# A nanobody against the UPF0301 protein DCY57_09190

The target, from Bacteroidota, had this sequence: MIKDHLQLKAGALLISPPMQWDPNFRRTVVFLCEHSDSGSFGLILNRPLSLVMEQVFEDMEGFGEEIRWGGPVQPETLHFLHRIPEIITGGDEVLPGIFWGGDFEMLKAGVRTKQVHSEDVRFFLGYSGWSTGQLSGEIEEGGWIVSESNPHTIFETSESALWRESLLQKGGSYAVLANFPDHPTLN

The starting nanobody was: QVQLVESGGGSVQAGGSLRLSCAASGQTSRILKLGWFRQAPGKEREGVAALRTSDGSTYYADSVKGRFTVSLDNAKNTVYLQMNSLKPEDTALYYCAATATVLVQGTPVDVYLYWGQGTQVTVSA

Folding the sequences together gives this model.
């Protein structure tokens, strides 16, 4: 098993290895919004729910940004990431250019005035949670590959390509893993 | 979690009638509103009819008022859409949807969160 030297912290990506068997996390990339002594909070970036914001929120007509499944915890709680703090205030800057949450009424107003675009925000129902020590233990057992994040990965990389491209970006022996087939009998 | 399954779609001549059914299962006791939506090819999805579960109030799009009736059978957890005097313009994929309360930054918002897969209605001239 390949050990990752990157320190675990908020803003990291957690990439599931090809041999991940948990159906919640198979072929997933998780953005870590919070990591502290009390636990960790993450959002799965690449599990779409086949729902769009205008379909779900009546006051967002014309805004067809997808809603993603952020994880199994609190599945009727909406979270969002954005890169437009000049329009949406009140959120937490997890990394330079990546904000978690903020004033949802400002977001909706920005949609109405066409200042907020689909590429500027990402929406999630539910989240992925870890208790104290749990995530570090899962990493030590090879359950997650830890990588750096950036705004391009969050807001521009397509969901269908994200897992493979995240492994390629990490490089080295991890780039070899990007070619593993998605069919369980081909390992 | 709520699952919705539509049925009753089909082909009918203009002036005819169809009755759509939407069976709800799962955590149905919290549903505040059930709605019918439709989408024709190349067009945006539009609301057709809705029913509030607390008092039975109904709402209709102007294009279907007087022709369509939405109703709820609480014993079967099934909402119906009775469609009379059908027109070719009513041809679309019809969806059932149910509301849930979603928390956004701790604030509850009622939204159409649960959707069925749809049932096709085709009205020939």
């Amino acid at each position: 098993m390949i050990k990752d030297h990157l320190q675990l912290k908020a803003g990291a990506l957690l990439i599931s290895p090809p041999m991940q068997w948990d159906p919640n996390f198979r072929r997933t990339v998780v953005f870590l919004c919070e990591h502290s002594d009390s636990g960790s909070f993450g959002l799965i970036l690449n599990r779409p729910l086949s729902l769009v914001m205008e379909q779900v929120f009546e006051d967002m007509e014309g805004f067809g940004e997808e809603i993603r499944w952020g994880g199994p915890v609190q599945p009727e709680t909406l979270h969002f990431l954005h890169r437009i703090p000049e329009i949406i205030t009140g959120g937490d800057e997890v990394l330079p250019g990546i904000f978690w949450g903020g004033d949802f009424e400002m977001l909706k107003a920005g949609v109405r005035t066409k200042q907020v675009h689909s590429e500027d925000v990402r929406f999630f129902l539910g989240y992925s949670g870890w208790s104290t020590g749990q995530l570090s233990g899962e990493i030590e057992e090879g359950g997650w590959i830890v990588s750096e994040s950036n705004p391009h990965t969050i807001f521009e990389t397509s969901e269908s390509a994200l897992w493979r491209e995240s492994l390629l970006q990490k490089g080295g022996s991890y780039a070899v893993l990007a070619n593993f087939p998605d069919h369980p009998t081909l390992n | 979690q709520v699952q919705l399954v539509e049925s009753g779609g089909g082909s009918v001549q203009a002036g005819g009638s169809l009755r759509l059914s939407c069976a709800a299962s799962g955590q149905t006791s919290r549903i505040l509103k059930l709605g019918w939506f439709r989408q024709a090819p190349g067009k945006e999805r539009e609301g057709v009819a809705a029913l509030r579960t607390s008092d039975g109030s109904t709402y209709y799009a102007d294009s279907v008022k007087g022709r369509f009736t939405v109703s709820l059978d609480n014993a079967k957890n099934t909402v119906y859409l009775q469609m009379n005097s059908l027109k070719p313009e009513d041809t679309a994929l019809y969806y059932c949807a149910a509301t849930a309360t979603v928390l956004v930054q701790g604030t509850p918002v009622d939204v159409y969160l649960y959707w069925g897969q749809g049932t096709q209605v085709t009205v020939s001239a």

Numbering is sequential along each chain rather than by antibody convention. The target's site combined hydrophobic residues (V56, F57, L78, F80, F104, L125) with acidic ones (E58, E76, E105), and the nanobody met it mainly through CDR3. All structures and binding effects were computed, and none was measured. Each trial altered the parent, the best design up to that point.

## CDR3 along target E76 to L78 and V56 to E58

Trial 1 combined L to F at position 103, Y to H at position 112 and L to V at position 113. Engineered into the parent, these substitutions greatly loosened predicted binding. Binder L103 had made backbone hydrogen bonds with target E76 and L78, Y112 with target V56, and L113 had touched target E76. The variant could not be placed reliably, leaving the cause open.

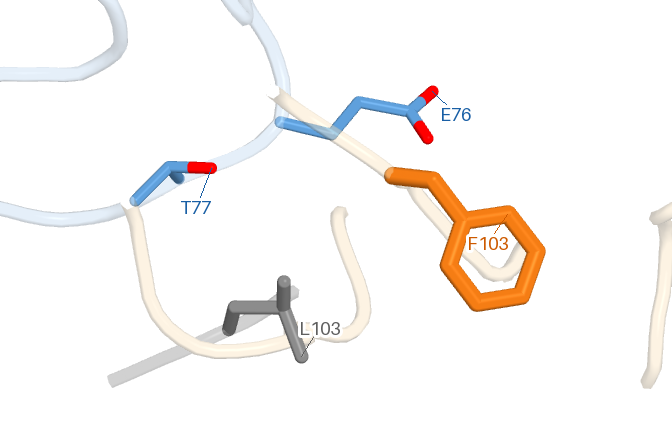
L to F at position 103, overlaid on the parent's pose near target E76 and T77, with the old side chain gray, the new orange and target residues blue. The close-ups each come from a single predicted structure, whose polar contacts are dashed; a bond that most other predictions lack is treated as absent in the text.

In trial 2, with L to R at position 103, V to Q at position 111 and L to N at position 113, the predicted interaction was severely weakened. No dependable pose emerged. Binder V111 had rested on target V56 and F57, and polar replacements may have suited such hydrophobic packing poorly.

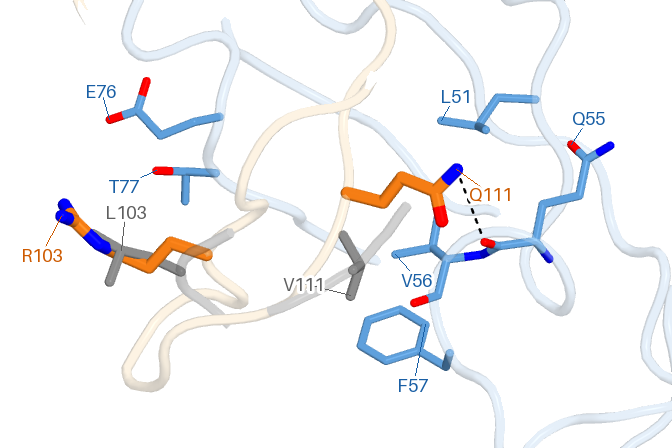
L to R at position 103 and V to Q at position 111, with target V56, F57, E76 and T77.

For trial 3, T to D at position 101, L to P at position 103 and Y to W at position 112, the predicted verdict was much worse. Binder T101 had grazed target E76, so aspartate might have been repelled, but the uncertain pose left that a guess.

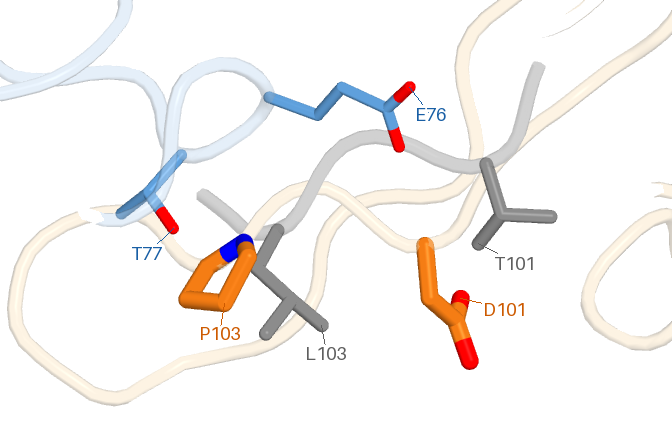
L to P at position 103 and T to D at position 101, with target E76 and T77.

Trial 4 introduced V to I at position 102, Y to F at position 112 and L to F at position 113, and sharply loosened modelled binding. Binder V102 had leaned on target L78. Although the substitutions were chemically conservative, no credible complex was found.

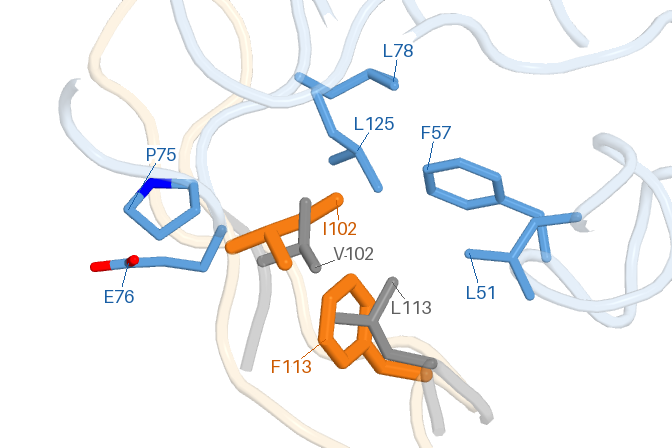
V to I at position 102 and L to F at position 113, near target E76, L78 and L125.

## CDR3 around target F57

In trial 5, V to L at position 111, the predicted interaction was strengthened, and this variant became the parent. Valine had touched target V56 and F57; leucine kept F57, while binder Y112 settled against V56. The benefit may have come from such local repacking.

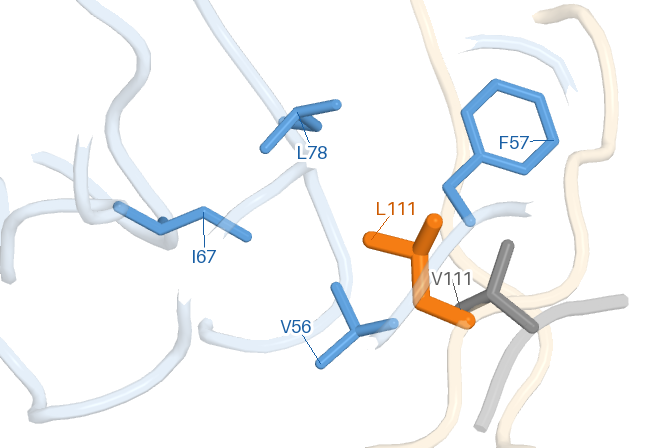
V to L at position 111, with target V56, F57, I67 and L78.

For trial 6, D to Y at position 110, the computed verdict was worse. Both side chains only brushed target V56 and F57, so the contacts offered no explanation.

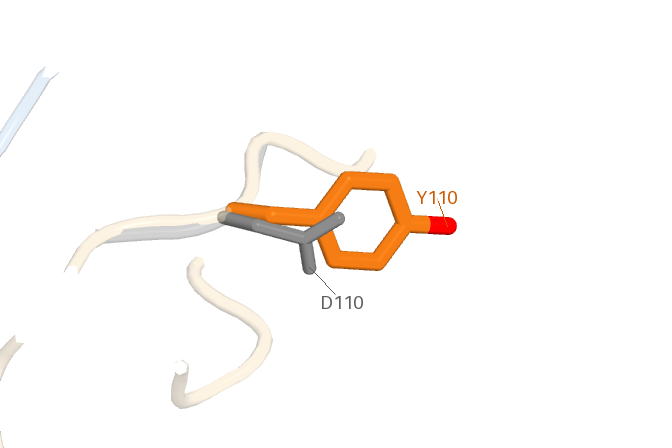
D to Y at position 110, with no target residue near enough to draw.

Trial 7 brought V to K at position 102, L to A at position 103 and L to T at position 113, and greatly loosened predicted binding. Binder V102 and L113 had both touched target L125, a poor partner for charged or polar groups. That was a possible cause, but the new pose was unreliable.

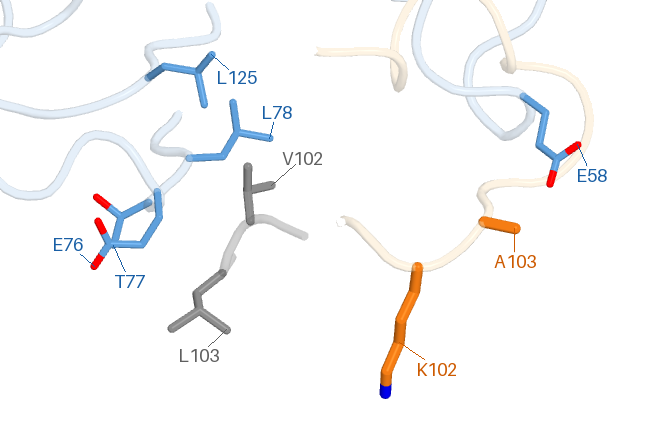
V to K at position 102 and L to A at position 103, overlaid on the parent's pose near target E76, L78 and L125.

In trial 8, with L to P at position 103, V to Y at position 109 and L to A at position 111, the modelled interaction was strengthened, and all were carried forward. Binder Y109 kept valine's packing on target F57 and F104, adding a hydrogen bond to target E105. Binder A111 touched target V56 as well as F57. Proline, which lacks an amide hydrogen, lost the backbone bond to target E76 but kept that to L78 and lay against T77. Binder R30 also gained a salt bridge with target E76. No substitution could be credited alone.

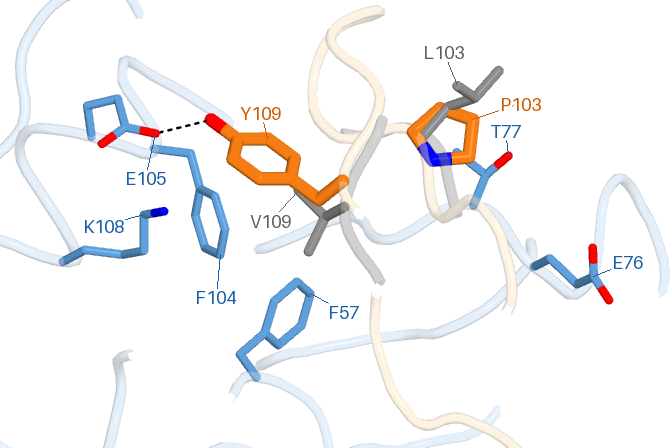
V to Y at position 109 and L to P at position 103, with target F57, T77, F104 and E105.

## Near target G102 and E58

For trial 9, Q to S at position 105, the predicted verdict was steady, and the parent stayed. Packing on target G101 gave way to a hydrogen bond with the backbone of target G102, apparently an even trade.

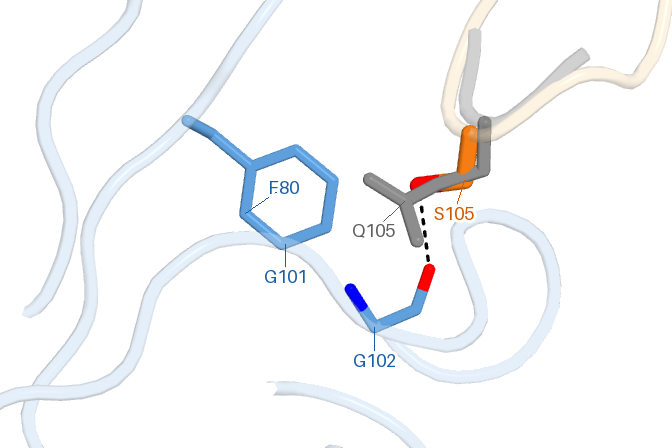
Q to S at position 105, with target F80, G101 and G102.

Trial 10, Y to L at position 112, roughly preserved predicted binding and was not kept. Leucine retained the backbone bond to target V56 and the contact with target E58, and added packing on V56. Lost links from binder K33 to target E58 and binder Y114 to target E76 may have offset that.

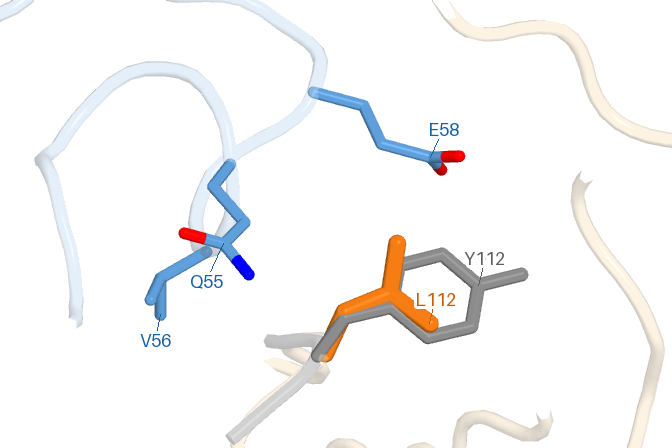
Y to L at position 112, with target Q55, V56 and E58.

## The faces toward target F104 and E76

In trial 11, with Y to V at position 109, L to F at position 113 and Y to E at position 114, the computed interaction was severely weakened, and no trustworthy pose remained. Valine could not supply tyrosine's hydrogen bond to target E105. Binder Y114 had bonded to target E76, which glutamate might instead have repelled.

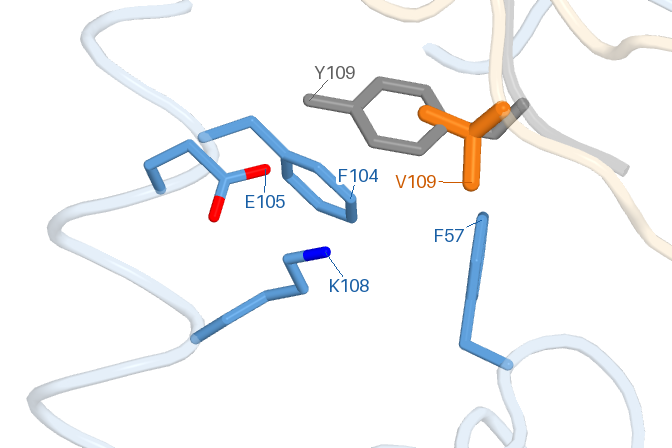
Y to V at position 109, with target F57, F104, E105 and K108.

For trial 12, V to F at position 102, P to Y at position 103 and L to F at position 113, the predicted verdict was worse. Binder F102 moved from target L78 to E76 and L125, Y103 restored the backbone bond to target E76, and F113 spread across target V56, F57, L78 and L125. Binder Y114, however, lost its bond to target E76, perhaps through crowding.

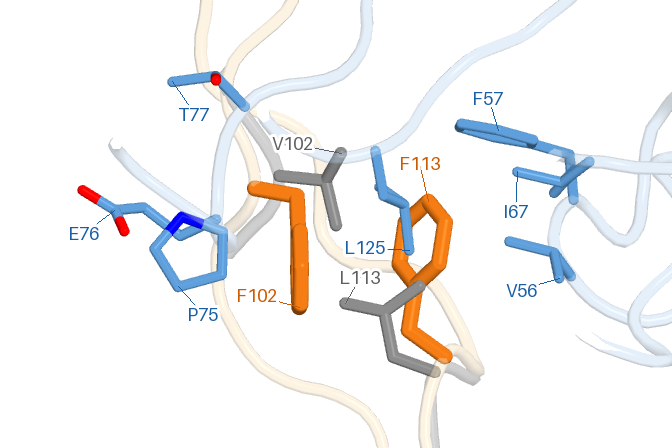
L to F at position 113 and V to F at position 102, near target V56, F57, E76 and L125.

Trial 13, Y to G at position 109, greatly loosened predicted binding and left the pose uncertain. Glycine removed the ring lying on target F57 and F104 and the hydroxyl reaching target E105. Since valine had served in earlier parents, lost packing or added flexibility probably mattered beyond the hydrogen bond.

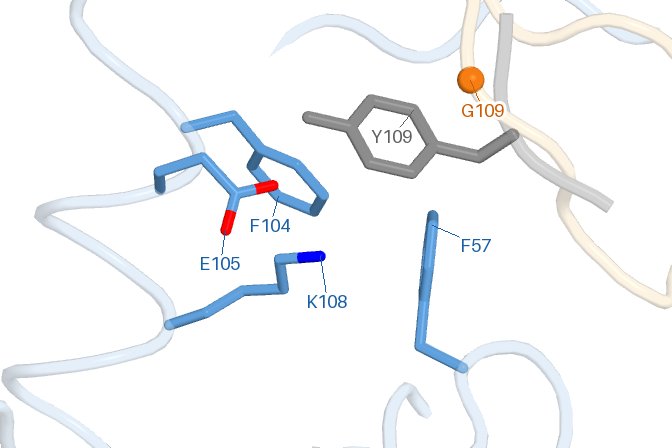
Y to G at position 109, with target F57, F104, E105 and K108.

In trial 14, with Y to D at position 112, L to F at position 113 and Y to F at position 114, the modelled interaction was severely weakened. No pose was convincing. Aspartate would have brought negative charge beside target E58, and binder F114 lacked the hydroxyl to bond with target E76; either could have contributed.

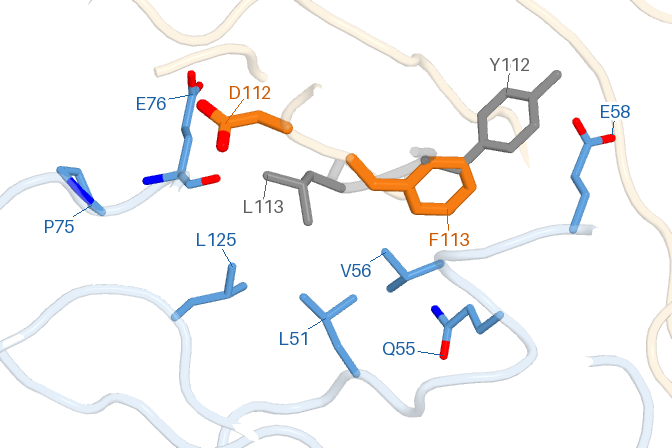
L to F at position 113 and Y to D at position 112, overlaid on the parent's pose near target E58, E76 and L125.

## CDR1 at target E76

For trial 15, R to H at position 30, the predicted verdict was steady, and the parent stayed. Arginine's salt bridge with target E76 vanished, and histidine made no lasting contact, suggesting that the bridge contributed little.

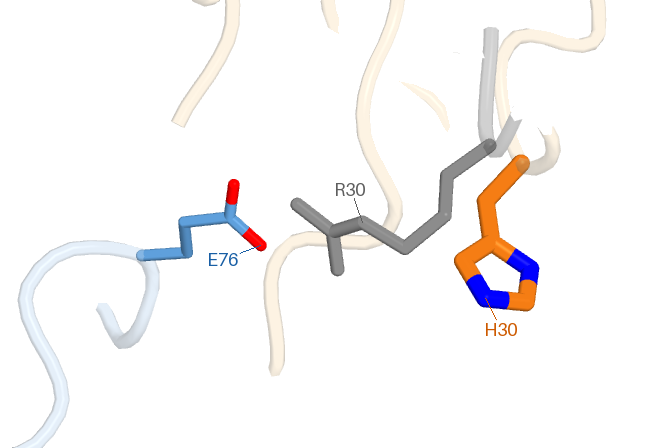
R to H at position 30, with target E76.

## CDR3 from target E58 to F80

Trial 16 combined Q to S at position 105, D to E at position 110 and Y to W at position 112. It tightened predicted binding and became the parent. Binder S105 again bonded to target G102, while E110, like aspartate, made no stable contact. Binder W112 kept tyrosine's contacts, adding packing on target V56 and a hydrogen bond to target E58. Serine alone had been neutral, so tryptophan was a plausible contributor, though it was never tested alone.

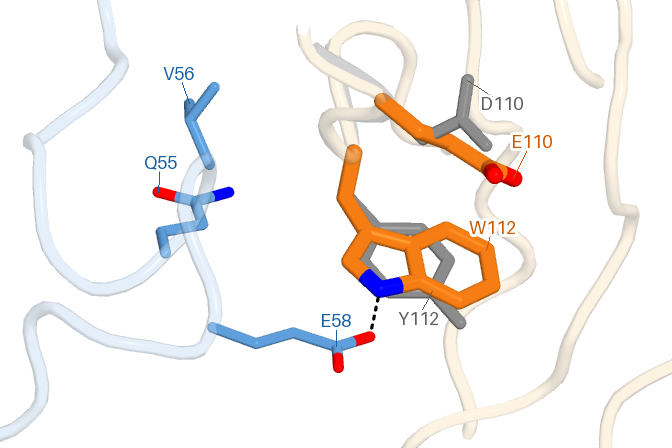
Y to W at position 112 and D to E at position 110, with target Q55, V56 and E58.

In trial 17, V to M at position 104, the predicted interaction was greatly weakened. Methionine touched target L78, F80 and F104 just as valine had, but binder S105 lost its bond to target G102 and binder Y109 its packing on target E105. The longer side chain may have displaced the loop.

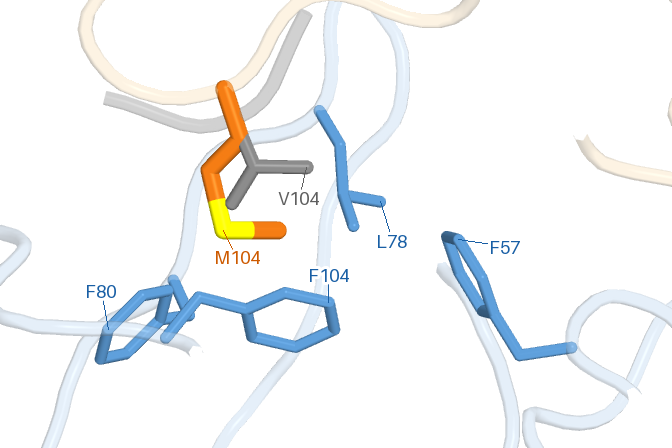
V to M at position 104, with target F57, L78, F80 and F104.

For trial 18, S to V at position 105, W to L at position 112 and Y to I at position 114, the computed verdict was much worse, with no reliable pose. The replacements lacked the polar groups for hydrogen bonding to target G102, E58 and E76, respectively. Leucine at 112 had been tolerated earlier, which cast more suspicion on the others or the combination.

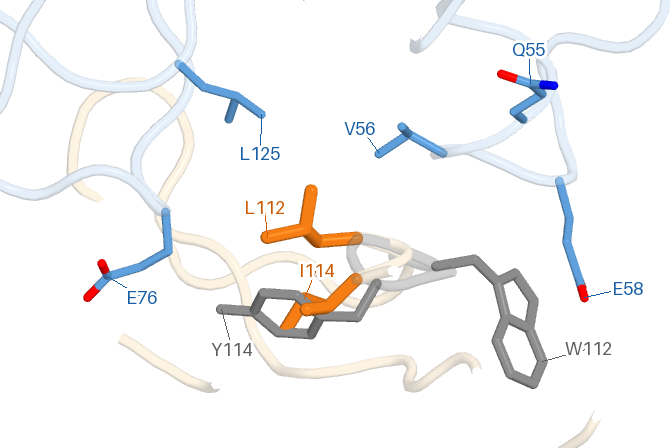
W to L at position 112 and Y to I at position 114, near target V56, E58 and E76.

## The whole interface

The best design came from trial 16 and carried P103, S105, Y109, E110, A111 and W112. It had a confidently modelled interface and was predicted to bind far better than the start.

Its sequence was: QVQLVESGGGSVQAGGSLRLSCAASGQTSRILKLGWFRQAPGKEREGVAALRTSDGSTYYADSVKGRFTVSLDNAKNTVYLQMNSLKPEDTALYYCAATATVPVSGTPYEAWLYWGQGTQVTVSA

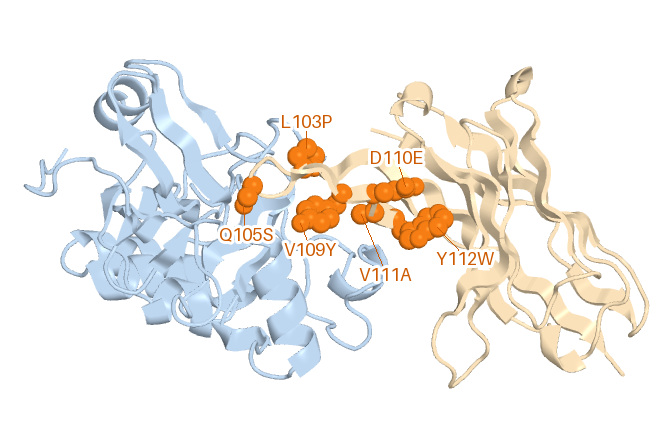
The final complex, with the target pale blue, the binder pale orange and side chains that differ from the start as orange spheres.

The predictions favored a CDR3 held by backbone hydrogen bonds from binder position 103 to target L78 and from 112 to target V56. Hydrophobic packing came from a compact valine at 104 against target L78, F80 and F104, alanine or leucine at 111 against target F57, and leucine at 113 against target L125. The target's acids were met by aromatic hydrogen-bond donors: binder Y109 at E105, W112 at E58 and Y114 at E76. Positions 30 and 105 allowed some latitude.

The predictions argued against methionine at 104, glycine at 109 and tyrosine at 110. Replacing binder L113 or Y114, or adding acids near the target's glutamates, also fared poorly, although those substitutions were only tried in combinations.